Our target is a CinA family protein from Acidimicrobiia, possibly one domain of it: MGDGAPGDDDLAAAAGRIGAALGERGGALGVAESLTGGMVASVLSRAEGSSDWFAGGVVAYRRSVKHDVLGVPPGPVVTERAAMAMAEGVASLLGVDIGVGLTGAGGPDPQDGAPPGTVWMAVHHDGVTRSVVHNFDDDNPSVVCRRSCAAALDLVEETLGSG
The starting binder, an 85-residue minibinder: MELPFDLDPSYNKETGELVINGKLKKDDKKKRKVRIRIRKLPDDDGGDKDPFLIRIDAYDDDDDGNEANLSLVRFAIREFREKRR

Co-folded model of the target and the binder:
Amino acid sequence: MGDGAPGDDDLAAAAGRIGAALGERGGALGVAESLTGGMVASVLSRAEGSSDWFAGGVVAYRRSVKHDVLGVPPGPVVTERAAMAMAEGVASLLGVDIGVGLTGAGGPDPQDGAPPGTVWMAVHHDGVTRSVVHNFDDDNPSVVCRRSCAAALDLVEETLGSG
Amino acid sequence: MELPFDLDPSYNKETGELVINGKLKKDDKKKRKVRIRIRKLPDDDGGDKDPFLIRIDAYDDDDDGNEANLSLVRFAIREFREKRR
């Protein structure tokens, strides 16, 4: 393994920094996950004081869940548009200031036309939704899942730092 | 506001998990079912509000929009919050 996946301590440290930032500025966070299966929510929930700033999450594997509950438009769901809709939809559903959406092809097979390791992410905050794509170039679902979790936490930190 | 589902909720006070099983009220060929699970997530310190995780299992077998599914999820969140009081 040329570049190891993030470890539990790395993820916990990122979640801790997010919690500290939200404790100072206020606000609440919610997540909508697909390929990561609840890992982002689990990592965030374990951070100190998380019940004060973390509402929880939605695991949305199925297209119908993404469409019906989170407002993802019909069609492919490993896309920028889908990740943005998931972030916006979860923020609305949970009544929080910040929504995070992740959708991707965790592997080993392609999903929805996207090669393994393709993960779209978005953060909705203050009426603005930002997105990023990662092409992790790995078809091991466990590695892609952990890297996706770390990247999502990094995106949240970046969003909080720019305000 | 009536949901178009026959619902069978159950709440486990020991685990903090709400499970709602539902069937569409109207009969159809596929006997569409939904299962929503909401559970408390562990937190590091016991704050005032518990974060929760929602999992939505099988229901309609296609990608068609169904606004009843959002209403059901909102109902499930309200029920979960009531059970935890």

Let's look at the site first. On the target, helix residues A41, S45, S50 and S51 sit near the loop residues F54 to G56. The strand G57 to V59 exposes a backbone edge, and a greasy patch forms from V65, V69, L93 and L94, with the acidic D68 close by. On the binder, a loop around L41 to P51 covers the serines, strand residues F52 to I56 pair with the target's strand, and a helix carrying L70, V73 and I77 covers the greasy patch.

Everything here, structures and outcomes alike, comes from a prediction model, not from measurement, and real binding may differ. The reference is the best design so far, beginning with the starting binder.

Round one brings K49H and P51W, both in the binder's loop. K49 sits loosely near S51, while P51 packs against S45, S51 and F54. The binder with K49H and P51W is predicted to underperform the reference by a wide margin. The model no longer places it confidently, so there are no new contacts to read. Tryptophan may simply be too bulky for proline's spot, but the two mutations aren't separated.

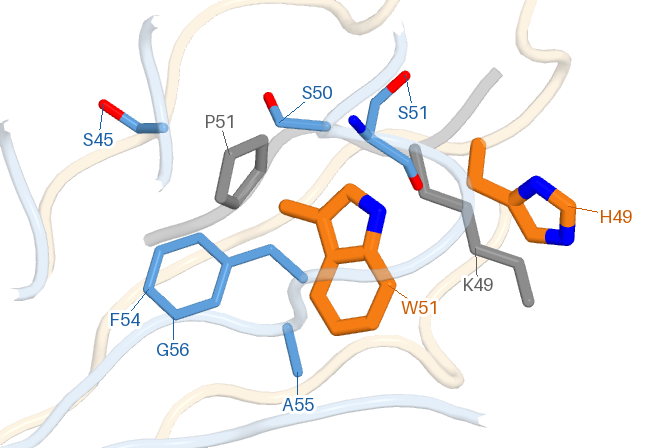
P51W and K49H laid onto the earlier design's pose, with old side chains gray, new ones orange, and target residues S45, S50, S51, F54, A55 and G56 blue. Only one of the repeated predictions is pictured each time, with dashes for its possible hydrogen bonds; some don't hold up in repeat predictions, and the text doesn't count them.

Next come D43E, F52V and R55Q. D43 lies near S45, S50 and S51. F52 pairs backbone to backbone with A55 and G57 and rests its ring on L94. R55 reaches the backbone of G37 with a hydrogen bond and lies against V59. Together, these mutations are predicted to be strongly unfavorable for binding. Again the confident placement disappears. Valine offers L94 less surface than phenylalanine, which may contribute.

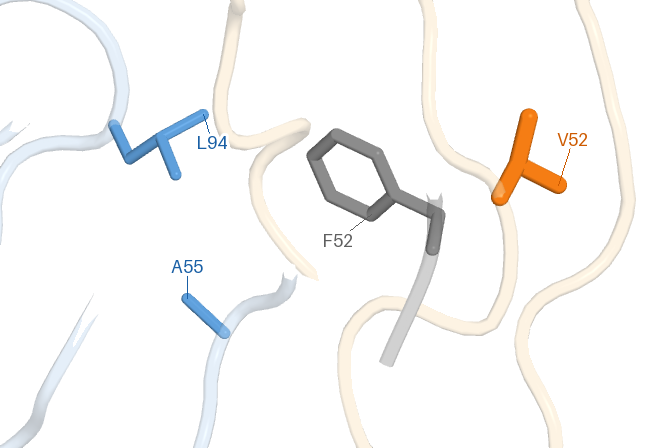
F52V laid onto the earlier design's pose, with target residues A55 and L94.

The third round has F52I, L53N and R81N. F52 we've met; L53 packs against G57 and V59, and R81, on the helix, only grazes L94. For this variant, predicted affinity versus the reference is much lower. I52 keeps the backbone pairing but loses L94, N53 makes only light contact with G57 and V59, and N81 touches nothing steadily. R55 also swaps its bond to G37 for packing on Y61. Losing greasy surface at 52 and 53 is a likely reason.

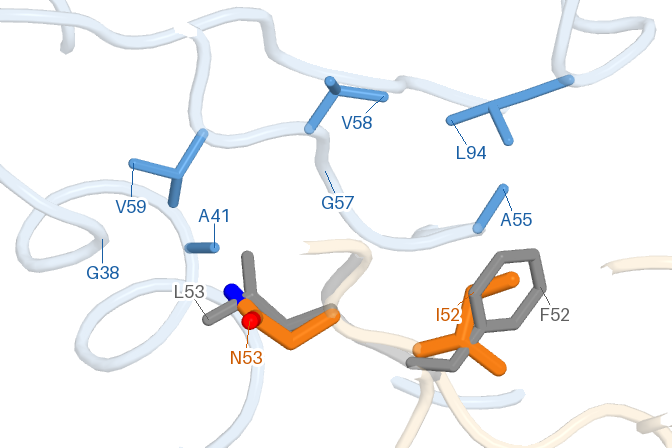
F52I and L53N, with target residues G38, A41, A55, G57, V58, V59 and L94.

Now D44E and Y59L, both in loops. D44 packs against E48, and Y59 has no steady partner. The binder with D44E and Y59L is predicted to outbind the reference by a large margin, so it becomes the new reference. E44 stays against E48 despite the like charges, while L59 now packs on V65. Elsewhere, D57's backbone bonds to R62, D61 bonds to S64, and N66 packs on D68. Leucine's greasy match with V65 probably helps, though the pair isn't split.

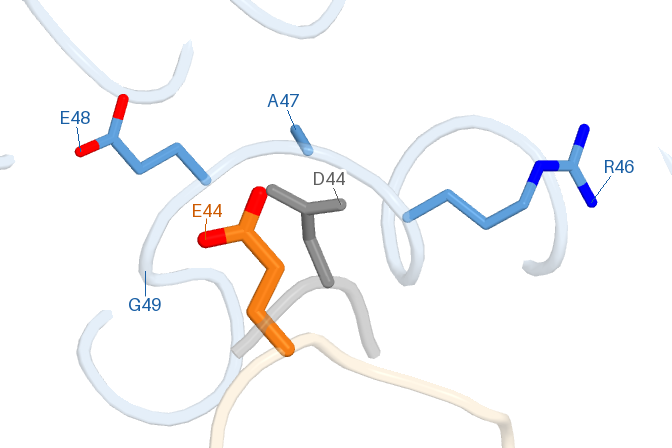
D44E, with target residues R46, A47, E48 and G49.

On that new reference we try I54M, R55T and D64E. I54 pairs with the backbone of G57 and V59 and packs on V58; R55 still holds G37's backbone; D64 touches nothing steadily. The combination is predicted to be unfavorable for binding. M54 keeps the pairing but loses V58, T55 only brushes V59, and E64 remains without a partner. Threonine is probably too short to replace arginine's reach to G37.

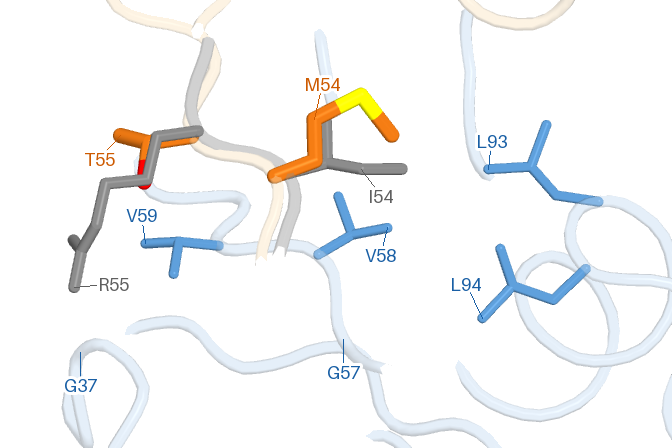
I54M and R55T, with target residues G37, G57, V58, V59, L93 and L94.

The reference stands, and the next mutations are D50Y, L53F and L70F. D50 is loosely near S51, L53 covers G57 and V59, and L70 packs on V69 from the helix. For this variant, predicted affinity versus the reference is much lower. The model loses its confident pose. All three side chains grow, so crowding is a fair guess, but we can't say where.

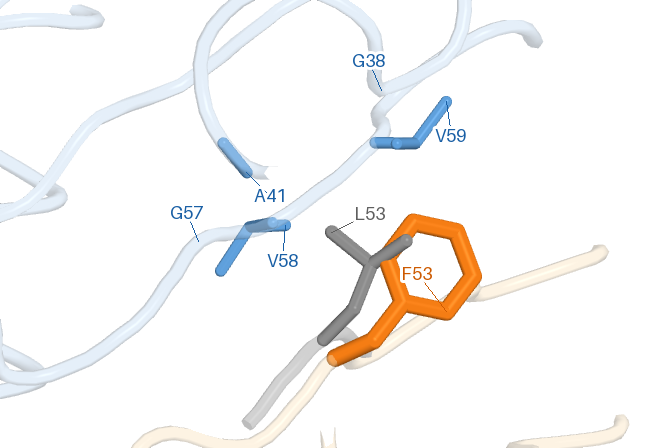
L53F, with target residues G38, A41, G57, V58 and V59.

With the reference unchanged, we turn to L41F, N69E and R81K. L41 packs on A41 and S45, N69 hydrogen-bonds to D68 and packs on it, and R81 grazes L94. The binder with these three is predicted to underperform the reference badly. F41 keeps its neighbors and adds S42, yet E69 now faces D68, and K81 finds no steady contact. P42's bond to S45 and D61's bond to S64 also go. Acid against acid at position 69 is the likeliest problem.

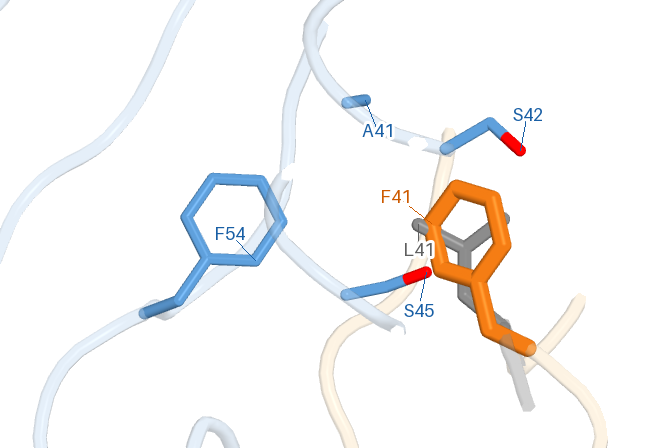
L41F, with target residues A41, S42, S45 and F54.

Against the same reference come E2N, D57E and G65P. E2 and G65 have no steady contacts; D57's backbone bonds to R62. This set is predicted to be unfavorable for binding. E57 stays near R62 but loses the bond, P65 comes loosely near D68, and N2 remains idle. N66 and N69 both stop packing on D68. That weaker hold around D68 and R62 may explain the drop, without telling us which mutation causes it.

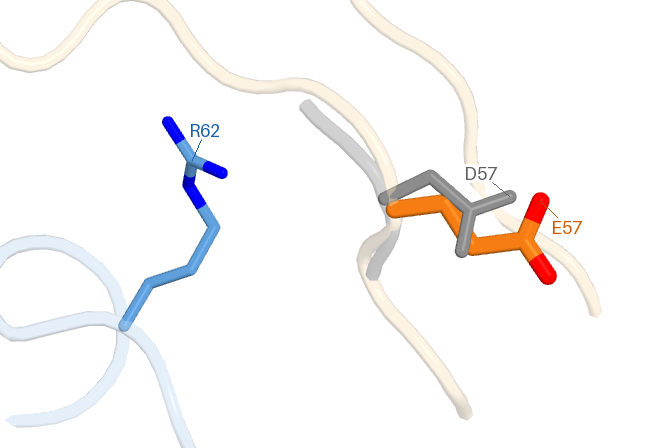
D57E, with target residue R62.

From the same reference, the next round combines E44D, D45N and R74V. E44 packs on E48, D45 sits loosely by S51, and R74 skims S92 and L93 from the helix. For this variant, predicted affinity versus the reference is much lower. No confident placement survives. The old contacts don't explain so large a loss, since two of these three residues hardly touch the target.

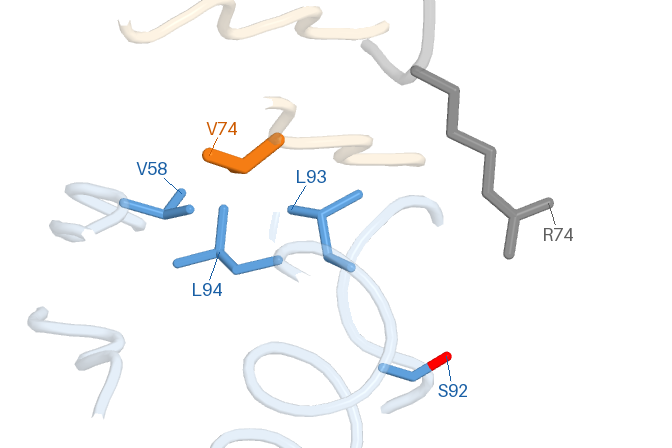
R74V laid onto the earlier design's pose, with target residues V58, S92, L93 and L94.

Still on that reference, we have I56M, D57P and V73Q. I56 packs on V65, D57 gives R62 its backbone bond, and V73 nestles against V69 and L93. The binder with these mutations is predicted to fall far below the reference. Its pose is no longer confident. Polar glutamine suits the greasy V69 and L93 poorly, which is one plausible cause among three.

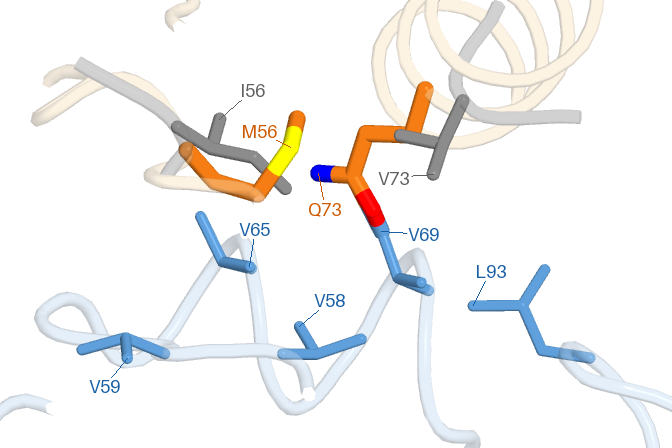
V73Q and I56M, with target residues V58, V59, V65, V69 and L93.

I54M and R55T now return to the unchanged reference, this time with N66S. N66 packs on D68; I54 and R55 are as before. The trio is predicted to be unfavorable for binding. This time M54 keeps both its pairing and V58, and S66 still packs on D68. T55 again loses G37. K49 gains packing on S51, while P51 loses S45 and N69 no longer packs on D68. The missing arginine bond is the likely common thread with the earlier round.

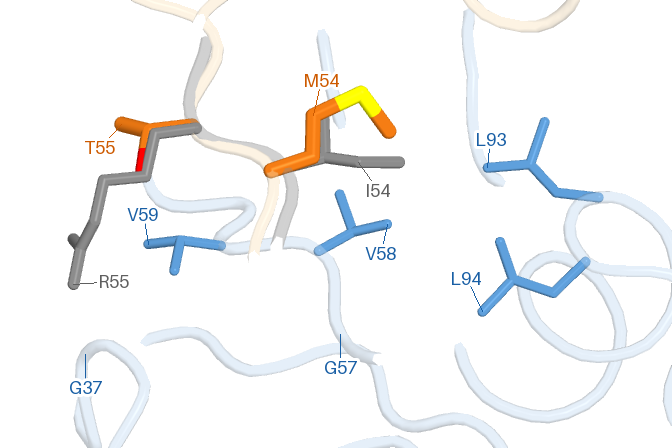
I54M and R55T, with target residues G37, G57, V58, V59, L93 and L94.

The reference holds as we come to P51H and A58Q. P51 packs on S45, S51 and F54, and A58 sits lightly by R62. For this variant, predicted affinity versus the reference is much lower. Yet H51 keeps those neighbors, adds S50, and hydrogen-bonds to S50 and to the backbone of S50 and S51. Q58 stays lightly by R62, and E44 now packs on R46. These contacts don't explain the loss.

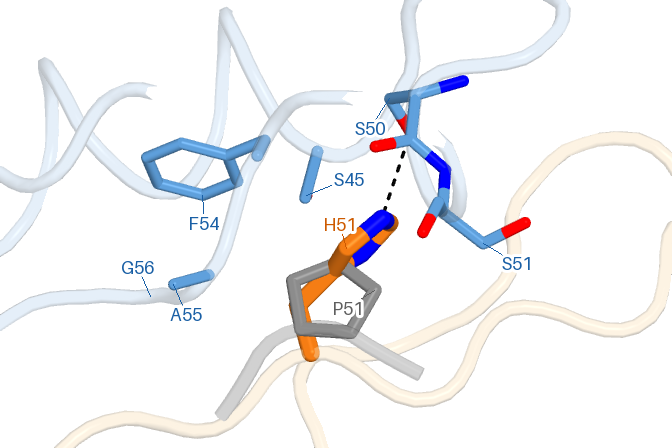
P51H, with target residues S45, S50, S51, F54, A55 and G56.

Same reference, now with D43Y and A58I. D43 hovers near S45, S50 and S51; A58 is near R62. The binder with D43Y and A58I is predicted to underperform the reference. Y43 hovers near S45, R46 and S50, and I58 adds light touches to S64 and V65. More neighbors, then, but nothing firm, and the contacts leave the drop unexplained.

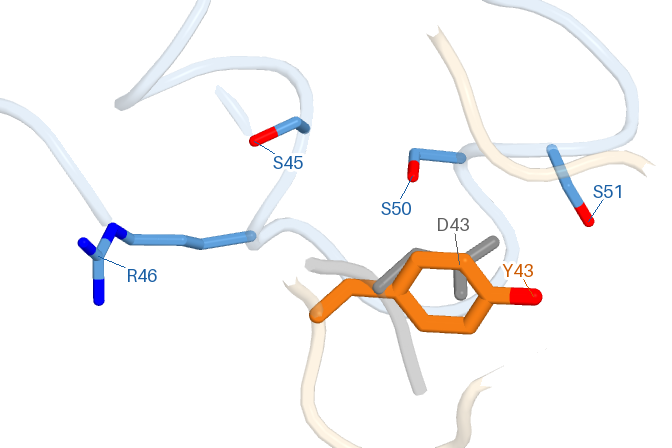
D43Y, with target residues S45, R46, S50 and S51.

Next, P42N and D57E go onto that reference. P42's backbone bonds to S45, and D57's to R62. The pair is predicted to be about neutral for binding, so the reference stays. N42 bonds to S51 through its side chain instead, and E57 keeps the R62 bond. L59 adds S64 to its packing, while N69 stops packing on D68. One hydrogen bond traded for another may be why little changes.

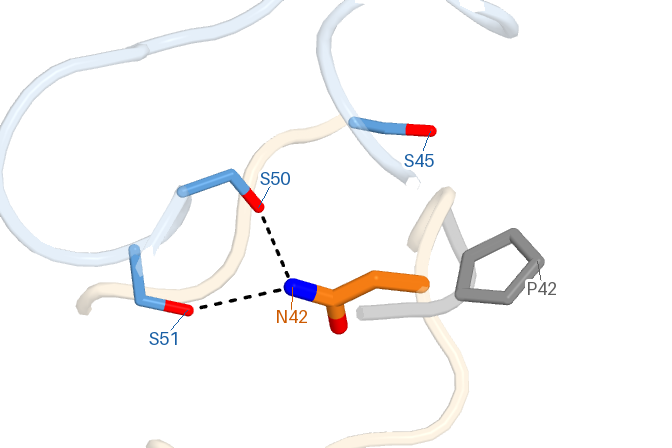
P42N, with target residues S45, S50 and S51.

Then I54N and L59H. I54 has its strand pairing and V58; L59 packs on V65. For this variant, predicted affinity versus the reference is much lower. The confident pose is gone. Both mutations put polar groups where greasy ones met valines, a likely reason, though we can't apportion it.

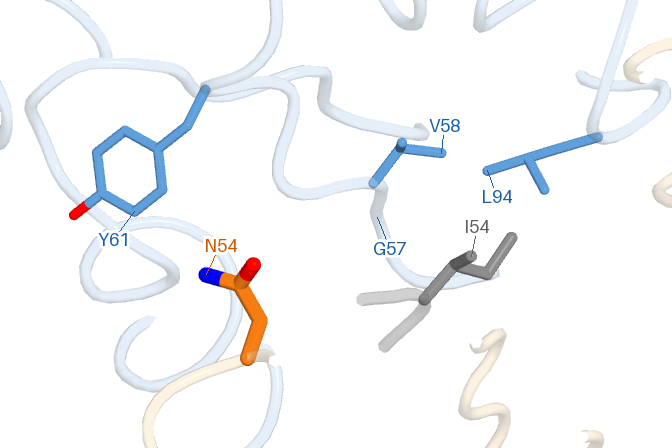
I54N laid onto the earlier design's pose, with target residues G57, V58, Y61 and L94.

The reference is still the D44E and Y59L design, and now it takes L59M and L70M. L59 packs on V65, L70 on V69. The binder with both is predicted to underperform the reference. M59 shifts to V69 and gains a backbone bond to S64; M70 stays on V69. D61 loses S64, and N66 and N69 stop packing on D68. D62 moves against D68, with a backbone bond but also like charge, and that repulsion may cost something.

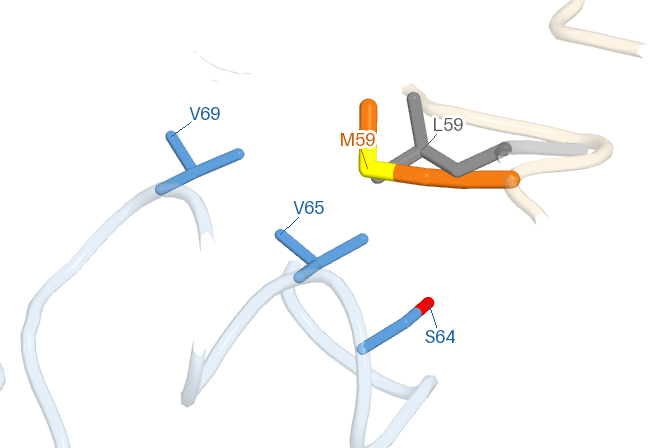
L59M, with target residues S64, V65 and V69.

P42N comes back to this reference with D62S and N66S. P42 bonds to S45 through its backbone, D62 has no steady contact, and N66 packs on D68. This trio is predicted to be favorable for binding, a plain gain, and it becomes the reference. N42 bonds to S51, as does D50. S66 still packs on D68, S62 stays free, and N69 keeps its bond to D68 but not its packing. Removing D62's negative charge near acidic D68 may help, but no round isolates it.

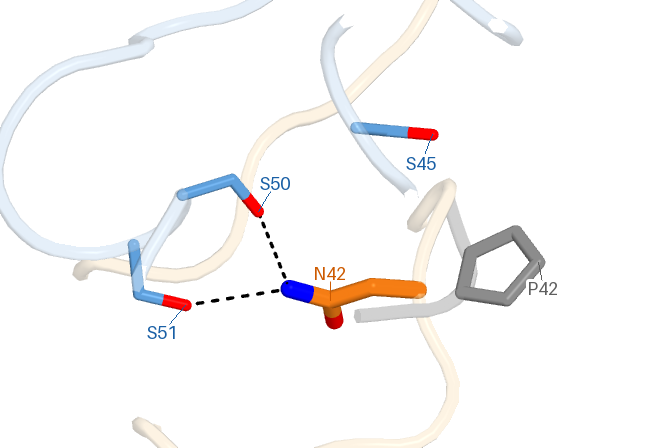
P42N, with target residues S45, S50 and S51.

That is the overall best design, predicted to be far better than the start, with P42N, D44E, Y59L, D62S and N66S: MELPFDLDPSYNKETGELVINGKLKKDDKKKRKVRIRIRKLNDEDGGDKDPFLIRIDALDDSDDGSEANLSLVRFAIREFREKRR

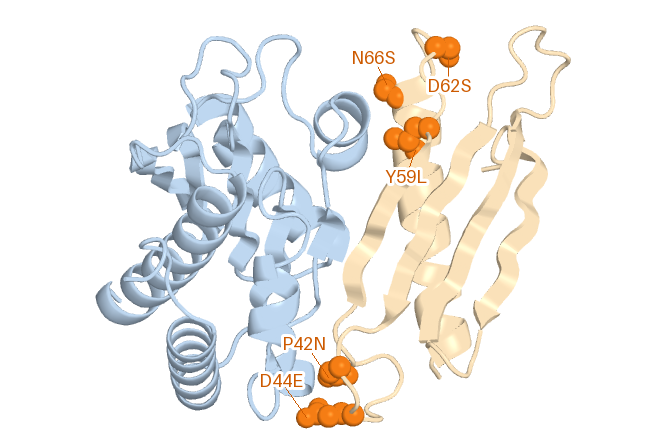
The whole final complex, target pale blue and binder pale orange, with the side chains that differ from the start as orange spheres.

So what does this target want, as far as the predictions go? They favor a greasy strand and helix. F52 on L94, L53 on G57 and V59, and I54 on V58 carry the middle, and every set that changes one of them scores lower, though always with partners. I56, L70 and V73 cover V65, V69 and L93, where greasy side chains fit and polar ones look risky. At 59, leucine against V65 is the preferred choice; methionine and histidine both come in sets that lose ground.

R55 looks worth keeping for its reach to G37, since glutamine and threonine both appear only in weaker sets. P51 also looks best left alone: tryptophan and histidine each arrive with large losses, even when histidine adds hydrogen bonds. Position 42 is more forgiving, and asparagine can reach S51.

Around D68, the predictions favor small or neutral polar side chains, such as N69 and either asparagine or serine at 66, and advise against bringing more acid close. E44 beside E48 is a reminder that like charges nearby aren't always ruinous. And because every round changes at least two residues, these are leads to test one at a time.